The target is an HTH arsR-type domain-containing protein from unclassified Bacillota.

Target sequence: MELEPWEYFAFRLLGNPARFQMLRALKQTPMTSREMAKNLELHLGAVSRDVSNMQDAGLLNIEFYNGCRRYSVNEQSLQILARHILDLCQESGET

Starting nanobody, numbered sequentially along the chain: EVQLVESGGGVVQPGGSLRLSCAASGSIFSIRGMAWYRQAPGKQRELVALIFNEGNPDSADSVKGRFTISRVNAKDTVYLQMNSLRPEDTALYYCYMHEIVDNEILSYWGQGTLVTVSS

The predicted pose of the binder on its target:
Amino acid sequence: MELEPWEYFAFRLLGNPARFQMLRALKQTPMTSREMAKNLELHLGAVSRDVSNMQDAGLLNIEFYNGCRRYSVNEQSLQILARHILDLCQESGET
Amino acid sequence: EVQLVESGGGVVQPGGSLRLSCAASGSIFSIRGMAWYRQAPGKQRELVALIFNEGNPDSADSVKGRFTISRVNAKDTVYLQMNSLRPEDTALYYCYMHEIVDNEILSYWGQGTLVTVSS
Repeated sequence: MELEPWEYFAFRLLGNPARFQMLRALKQTPMTSREMAKNLELHLGAVSRDVSNMQDAGLLNIEFYNGCRRYSVNEQSLQILARHILDLCQESGET
Repeated sequence: EVQLVESGGGVVQPGGSLRLSCAASGSIFSIRGMAWYRQAPGKQRELVALIFNEGNPDSADSVKGRFTISRVNAKDTVYLQMNSLRPEDTALYYCYMHEIVDNEILSYWGQGTLVTVSS
């Protein structure tokens, strides 16, 4: 099954430990880039770049709070990616 | 509505070079991801190269080292520099872009530009 192009972008990003840790953290609570960098003990510049790329791939939602960007996981996008993986497990010819 | 127009295709000898261009026009909010795909006769469309909004390009293994993707965000334009062309690079090359509007992904495709590498 052929992936949509944004799904290629998303899958490529998920294969990185730091970015996956950011997704886990954002699943717990929305955060700013600064909060993520502090909580995960990562360099702010690297976090900001990774968050921008994950937003580009549709993995993150944005909300504005007190003039700052807060990020959260786009669960619908993750469900779409997970469905593709599960579809690989289905066999032709079953009921 | 966003429309993509590719240009720069043509006929070239093996070992030659071409540069493809693709520009977005219409009611653009913010183009985030850009990519080039290609489709050879009788084959599925395949990814050639992609690039995120802030850069960070990547290419398919089959063209790595030969093709380079780049973008100029002020023009909503993506380029593909194709060097050391081979007959197997013959295909219809499609531009892809997407934007995120209100947390939804809106995807756009060009109509394609033909590249023929004749032996």

All structures and outcomes here are computed rather than measured, with the effect of each sequence change judged from how a predictive model scores the interface.

The first mutant makes two substitutions in the binder's CDR2, F52L and E54A. F52 packs against the target's F9, L13 and N53, while E54 only grazes the target's S52 and D56. The mutant is superior by the score and becomes the best design so far. L52 trades the target's L13 for its D56, and A54 rests on the target's S52 and forms a backbone hydrogen bond with its D56. Removing a negative charge beside that aspartate may help, as may the smaller side chains.

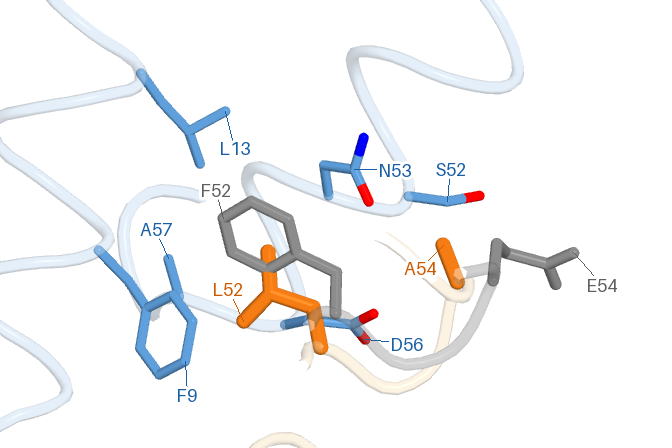
F52L and E54A near the target's F9, L13, S52, N53 and D56, with old side chains gray, new ones orange and target residues blue. Only one of the repeated predictions is pictured each time, with dashes for its possible hydrogen bonds; some don't hold up in repeat predictions, and the text doesn't count them.

L50V in CDR2 comes with Y96L in CDR3. L50 lies against the target's Y8 and F9, and Y96 against its P5. The modelled interaction gets weaker, so both are dropped. V50 keeps its partners and adds P5, and L96 still meets P5, but the binder's H98 and I105 lose contact with the target's F9 and G58, respectively. Two smaller side chains may fill this hydrophobic patch less well.

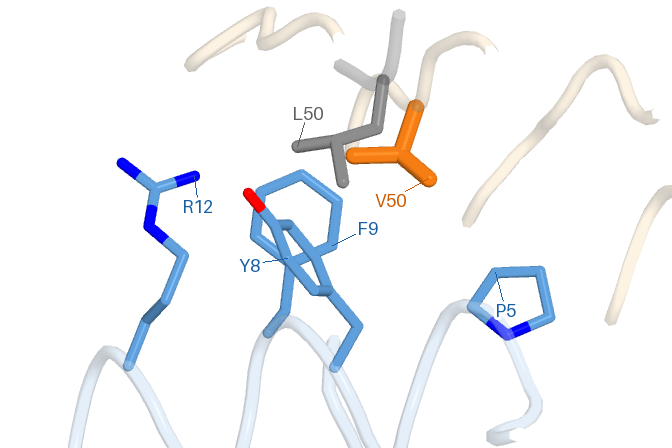
L50V beside the target's P5, Y8, F9 and R12.

P57I in CDR2 and V101I in CDR3 replace residues that have no steady contact with the target. By the score this mutant is superior, and both substitutions carry forward. Neither isoleucine makes steady contact either, but the binder's N56 now packs on the target's N53, and its N103 hydrogen-bonds to the target's N61. The effect is probably indirect, perhaps because losing proline's rigid ring lets CDR2 settle differently.

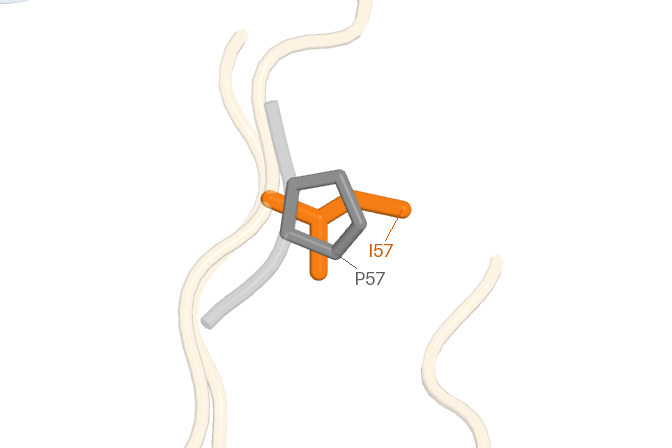
P57I, with no target residue close enough to be drawn.

L52F restores the original phenylalanine, alongside I100G in CDR3. L52 touches the target's F9, N53 and D56, and I100 brushes the target's Q55, D56 and G58. The result is inferior by the score and is set aside. F52 reaches the target's P5 but leaves its N53, G100 makes no steady contact, and the binder's L47 and L50 come off the target's Y8 and F9. The ring may disturb nearby packing, or glycine may loosen CDR3.

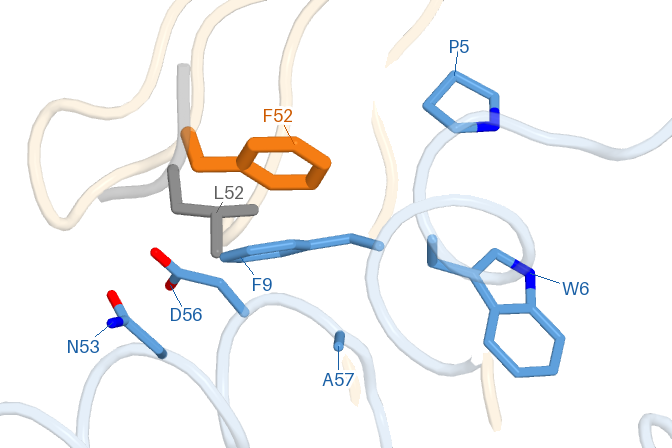
L52F among the target's P5, W6, F9, N53 and D56.

Y96W and N103V both fall in CDR3. Y96 sits on the target's P5, while N103 packs against and hydrogen-bonds to the target's N61 and makes a backbone hydrogen bond with its N74. The modelled interaction becomes much weaker, and neither is kept. W96 adds contact with the target's W6. V103 retains the backbone bond and packs on N74 and Q76, but loses N61. Valine has no side-chain group for hydrogen bonding, a plausible cost here, though tryptophan's bulk could also matter.

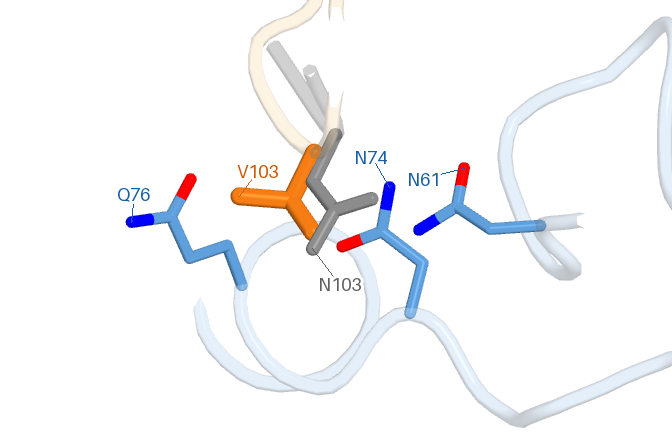
N103V with the target's N61, N74 and Q76.

A35I in CDR1 is paired with A54N. A35 has no steady target contact, whereas A54 packs on the target's S52 and N53 and bonds through the backbone to its D56. The score rates the mutant inferior, leaving the best design so far unchanged. I35 scarcely reaches the target's P5, and N54 gains hydrogen bonds to the target's S52 and N53. Meanwhile the binder's L47 and L50 lose the target's Y8 and F9, so the added polar bonds may not make up for disturbed packing.

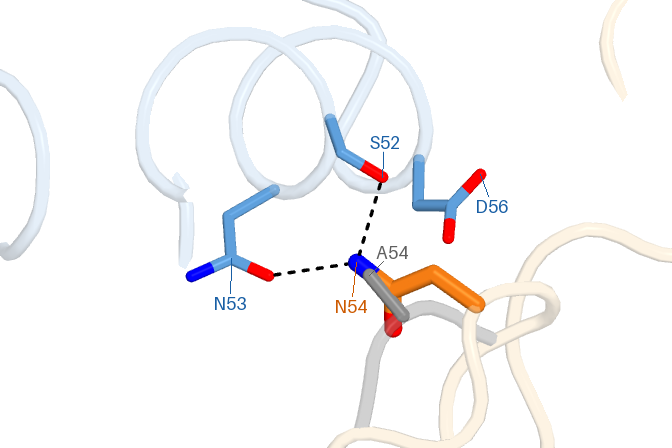
A54N next to the target's S52, N53 and D56.

L50R and N103R introduce two arginines. L50 rests on the target's F9, and N103 engages its N61 and N74. The mutant is far inferior by the score and is discarded. The model cannot place this binder with confidence, so no new contacts can be read. A long, charged side chain plausibly suits neither the aromatic patch near the target's positive R12 nor the site of a compact asparagine.

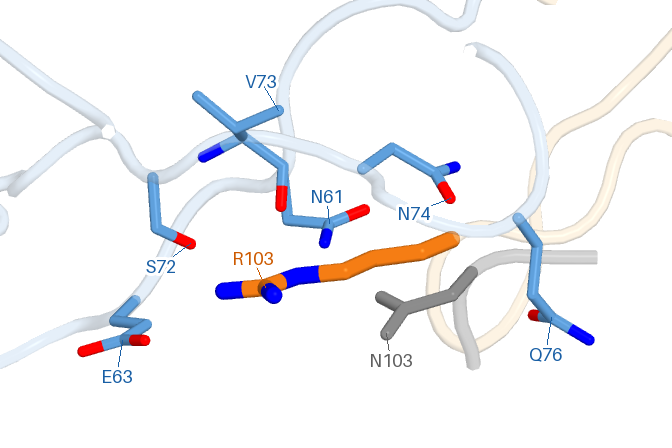
N103R laid onto the earlier design's pose, near the target's N61, E63, N74 and Q76.

L50Y and L52V change both CDR2 leucines that touch the target's F9, with L52 also meeting the target's N53 and D56. The modelled interaction stays about the same, and the leucines remain. Y50 packs on the target's P5 and hydrogen-bonds to the backbone of its W6, while V52 keeps the target's F9 and D56. The binder's I57 now reaches F9, but its A54 loses the target's S52 and D56. Gains and losses appear to cancel.

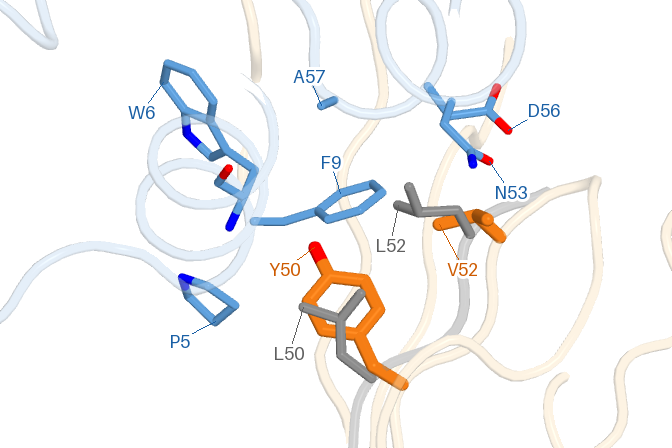
L50Y and L52V around the target's P5, W6, F9, N53 and D56.

I57Y is combined with H98F in CDR3. I57 has no steady partner, while H98 packs on the target's W6 and hydrogen-bonds to the backbone of the target's D56. A large weakening of the modelled interaction follows, and the pair is dropped. Y57 only skims the target's F9 and R12. F98 packs on the target's W6 and D56, but its ring cannot form histidine's hydrogen bond. That loss is a likely cause, although the tyrosine may contribute.

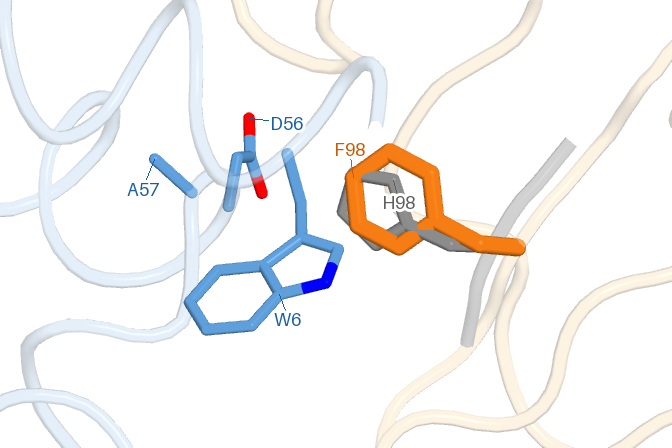
H98F beside the target's W6, D56 and A57.

D58E in CDR2 accompanies I105L in CDR3. D58 forms a salt bridge with the target's R12, and I105 lies on the target's W6 and G58. This mutant is inferior by the score and is not retained. E58 preserves the salt bridge, while L105 touches only W6, and the binder's N103 loses its hydrogen bonds to the target's N61 and N74. Moving the side-chain branch farther from the backbone at 105 may shift this stretch of CDR3.

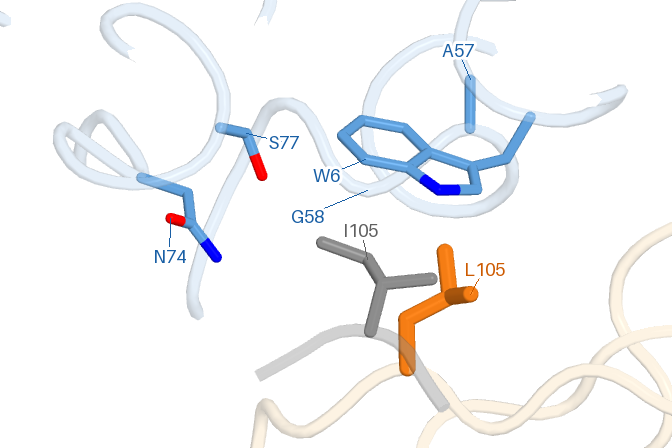
I105L near the target's W6, G58, N74 and S77.

I105L is next tried with N103D. The residues replaced are I105, on the target's W6 and G58, and N103, bonded to its N61 and N74. The modelled interaction gets far weaker, so the best design so far stands. L105 again touches only W6. D103 keeps the backbone bond to N74 and still packs on N61, but no longer hydrogen-bonds to it. Swapping an amide for a charged carboxylate may compound a poor fit of the leucine.

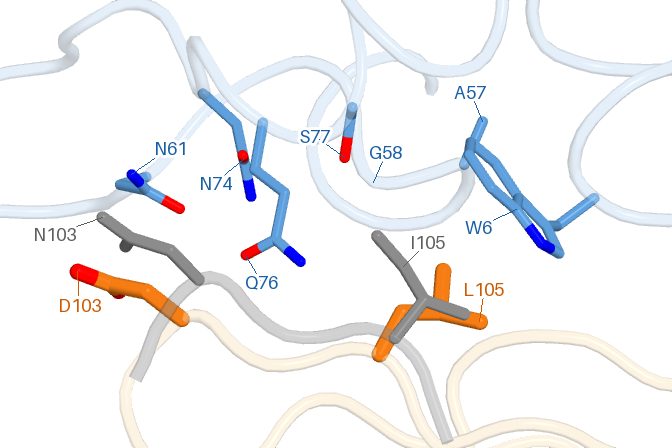
N103D and I105L with the target's W6, G58, N61 and N74.

L50M and D58E alter the residues that meet the target's F9 and R12, respectively. The score is essentially unchanged, and neither is adopted. M50 covers the target's P5 as well as F9, and E58 keeps the salt bridge while also touching F9. Each preserves the chemistry of its position. Glutamate seems tolerated at 58, which points toward I105L as the liability in their earlier pairing.

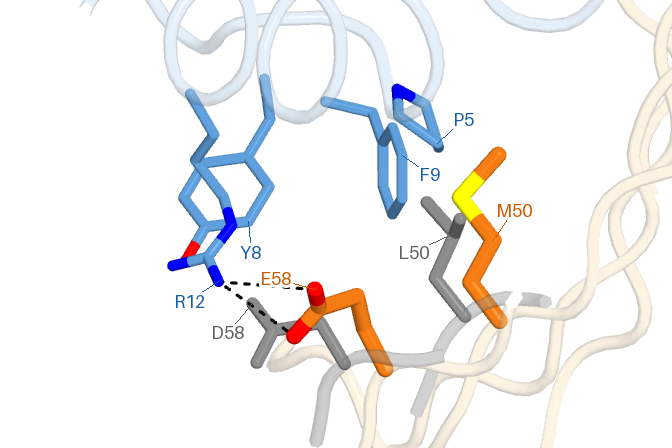
L50M and D58E beside the target's P5, Y8, F9 and R12.

A54E brings back the starting glutamate, together with I101L. A54 contacts the target's S52, N53 and D56, and I101 has no steady contact. The modelled interaction weakens, and both are left behind. E54 keeps the target's S52 and the backbone bond to its D56 but loses its N53, while L101 stays clear of the target. Repulsion between glutamate and the target's aspartate would fit both this result and the first mutant.

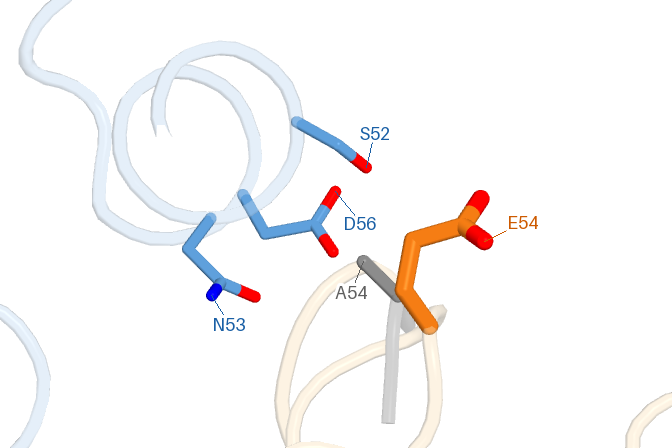
A54E against the target's S52, N53 and D56.

N103D returns with its CDR3 neighbour E104D. N103 bonds to the target's N61 and N74, and E104 lightly touches its Q76. By the score the mutant is inferior, and it goes no further. D103 holds both hydrogen bonds this time, and D104 adds one to Q76, so the contacts do not explain the decline. One possibility is that a charge at 103 is costly to shield from water even when bonded.

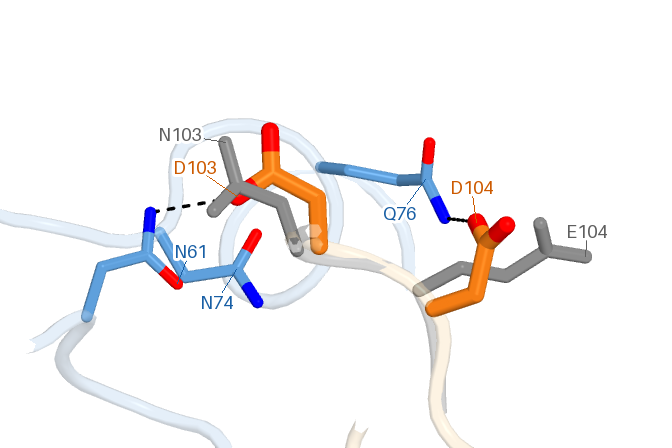
N103D and E104D near the target's N61, N74 and Q76.

Y96I and H98L make two CDR3 rings aliphatic. Y96 packs on the target's P5, and H98 touches the target's W6 and bonds to the backbone of its D56. The mutant proves far inferior by the score and is rejected. I96 still meets P5 and L98 packs on the target's W6 and F9, but the bond from 98 disappears, as does the one between the binder's N103 and the target's N61. As with H98F, hydrophobic contact seems a poor replacement for histidine's polar ring, though losing tyrosine may also count.

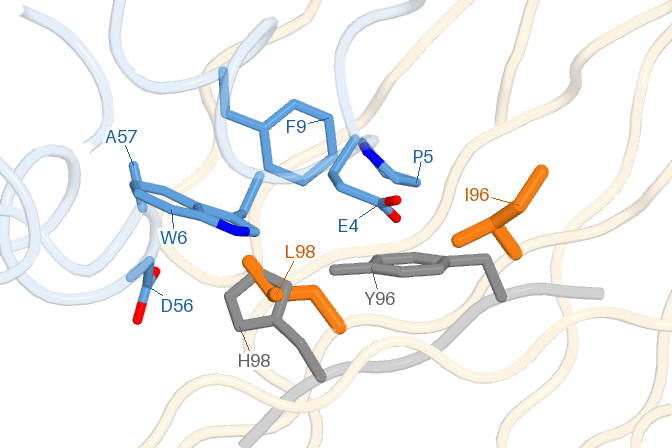
Y96I and H98L with the target's P5, W6, F9 and D56.

I100N and N103A move an asparagine along CDR3. I100 is in faint contact with the target's Q55, D56 and G58, while N103 engages its N61 and N74. The modelled interaction is weaker, so neither carries forward. N100 hydrogen-bonds to the target's N61 and L60 backbone, and A103 keeps only the backbone bond to N74. Reaching N61 from another position apparently does not compensate for the side chains removed.

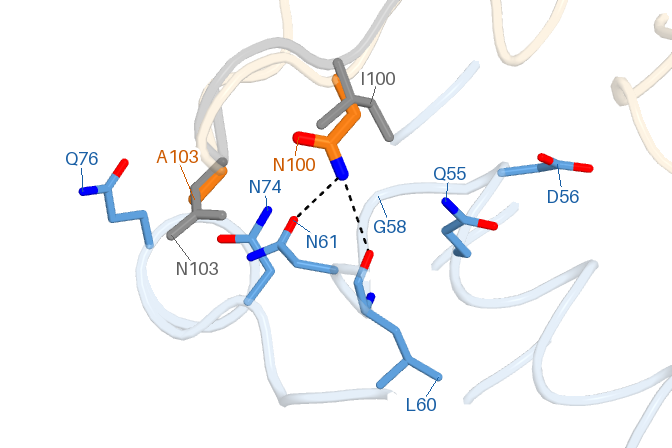
I100N and N103A near the target's Q55, L60, N61 and N74.

N56D in CDR2 is paired with I105V. The binder's N56 packs on the target's F9 and N53 and hydrogen-bonds to its R12, while I105 touches the target's W6 and G58. The modelled interaction gets stronger, making this the best design so far. The binder's new D56 forms a salt bridge with R12 and a backbone hydrogen bond with the target's N53. V105 touches only W6, as leucine did, but keeps isoleucine's branching near the backbone. The new charge pair is the likelier source of the gain, though it is not tested alone.

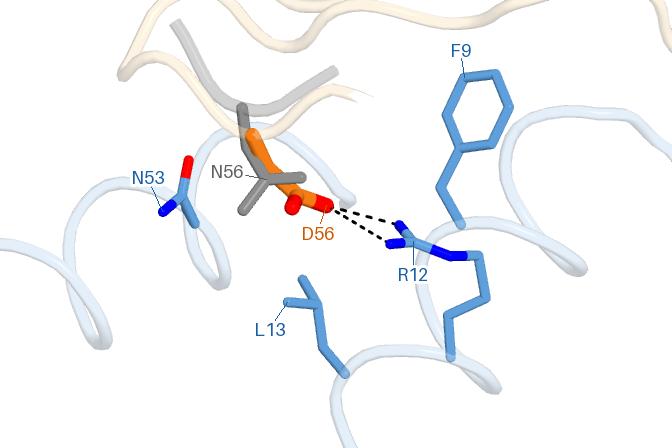
N56D beside the target's F9, R12, L13 and N53.

H98K and V105Y replace two residues that pack on the target's W6, with H98 also touching the target's F9 and bonding to its D56 backbone. The score finds this mutant far inferior, and both are discarded. K98 retains only W6, Y105 leaves W6 for the target's G58, and the binder's N103 loses its backbone bond to the target's N74. Flexible lysine probably cannot reproduce histidine's geometry, and tyrosine may be too bulky.

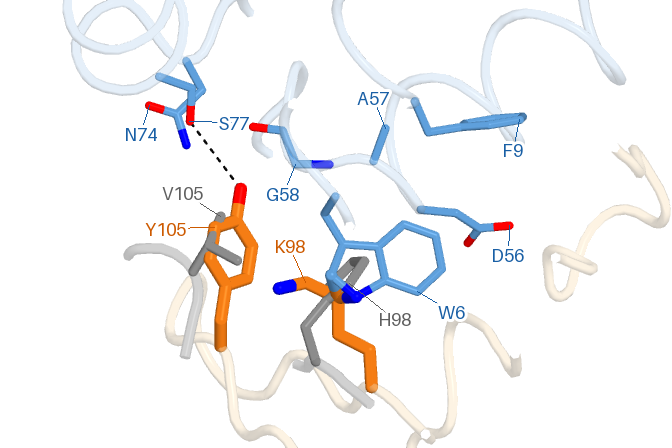
H98K and V105Y among the target's W6, F9, D56 and G58.

The best design overall carries F52L, E54A, N56D, P57I, V101I and I105V. It is far superior to the start by the score, and its interface is predicted with confidence.

Final sequence: EVQLVESGGGVVQPGGSLRLSCAASGSIFSIRGMAWYRQAPGKQRELVALILNAGDIDSADSVKGRFTISRVNAKDTVYLQMNSLRPEDTALYYCYMHEIIDNEVLSYWGQGTLVTVSS

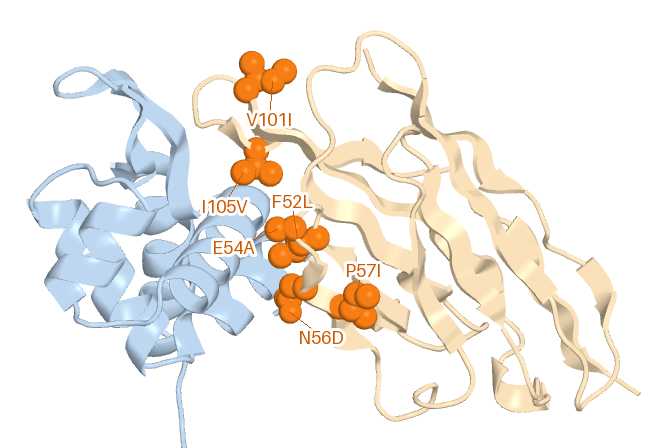
The whole final complex, with the target pale blue, the binder pale orange and side chains that differ from the start as orange spheres.

The predictions favor a binder that covers the target's helical P5, W6, Y8 and F9 with hydrophobic side chains. Framework residues Y37, L47 and W109 share this job with L50, L52, Y96 and V105. Around that patch, they favor acidic residues at binder positions 56 and 58 facing the target's R12, and a small, neutral alanine at 54 beside the target's D56, which pairs with the binder's R32. In CDR3 they favor H98, bonded to the backbone of the target's D56, and the neutral amide of N103, at the target's N61 and N74. Every mutant that replaces either one is inferior by the score.

Substitutions came in pairs, so individual effects remain inferences. With that limit, the predictions argue against arginine at binder position 50, glutamate at 54, charged or nonpolar replacements at 98 and 103, swapping out Y96, and leucine or tyrosine in place of valine or isoleucine at 105.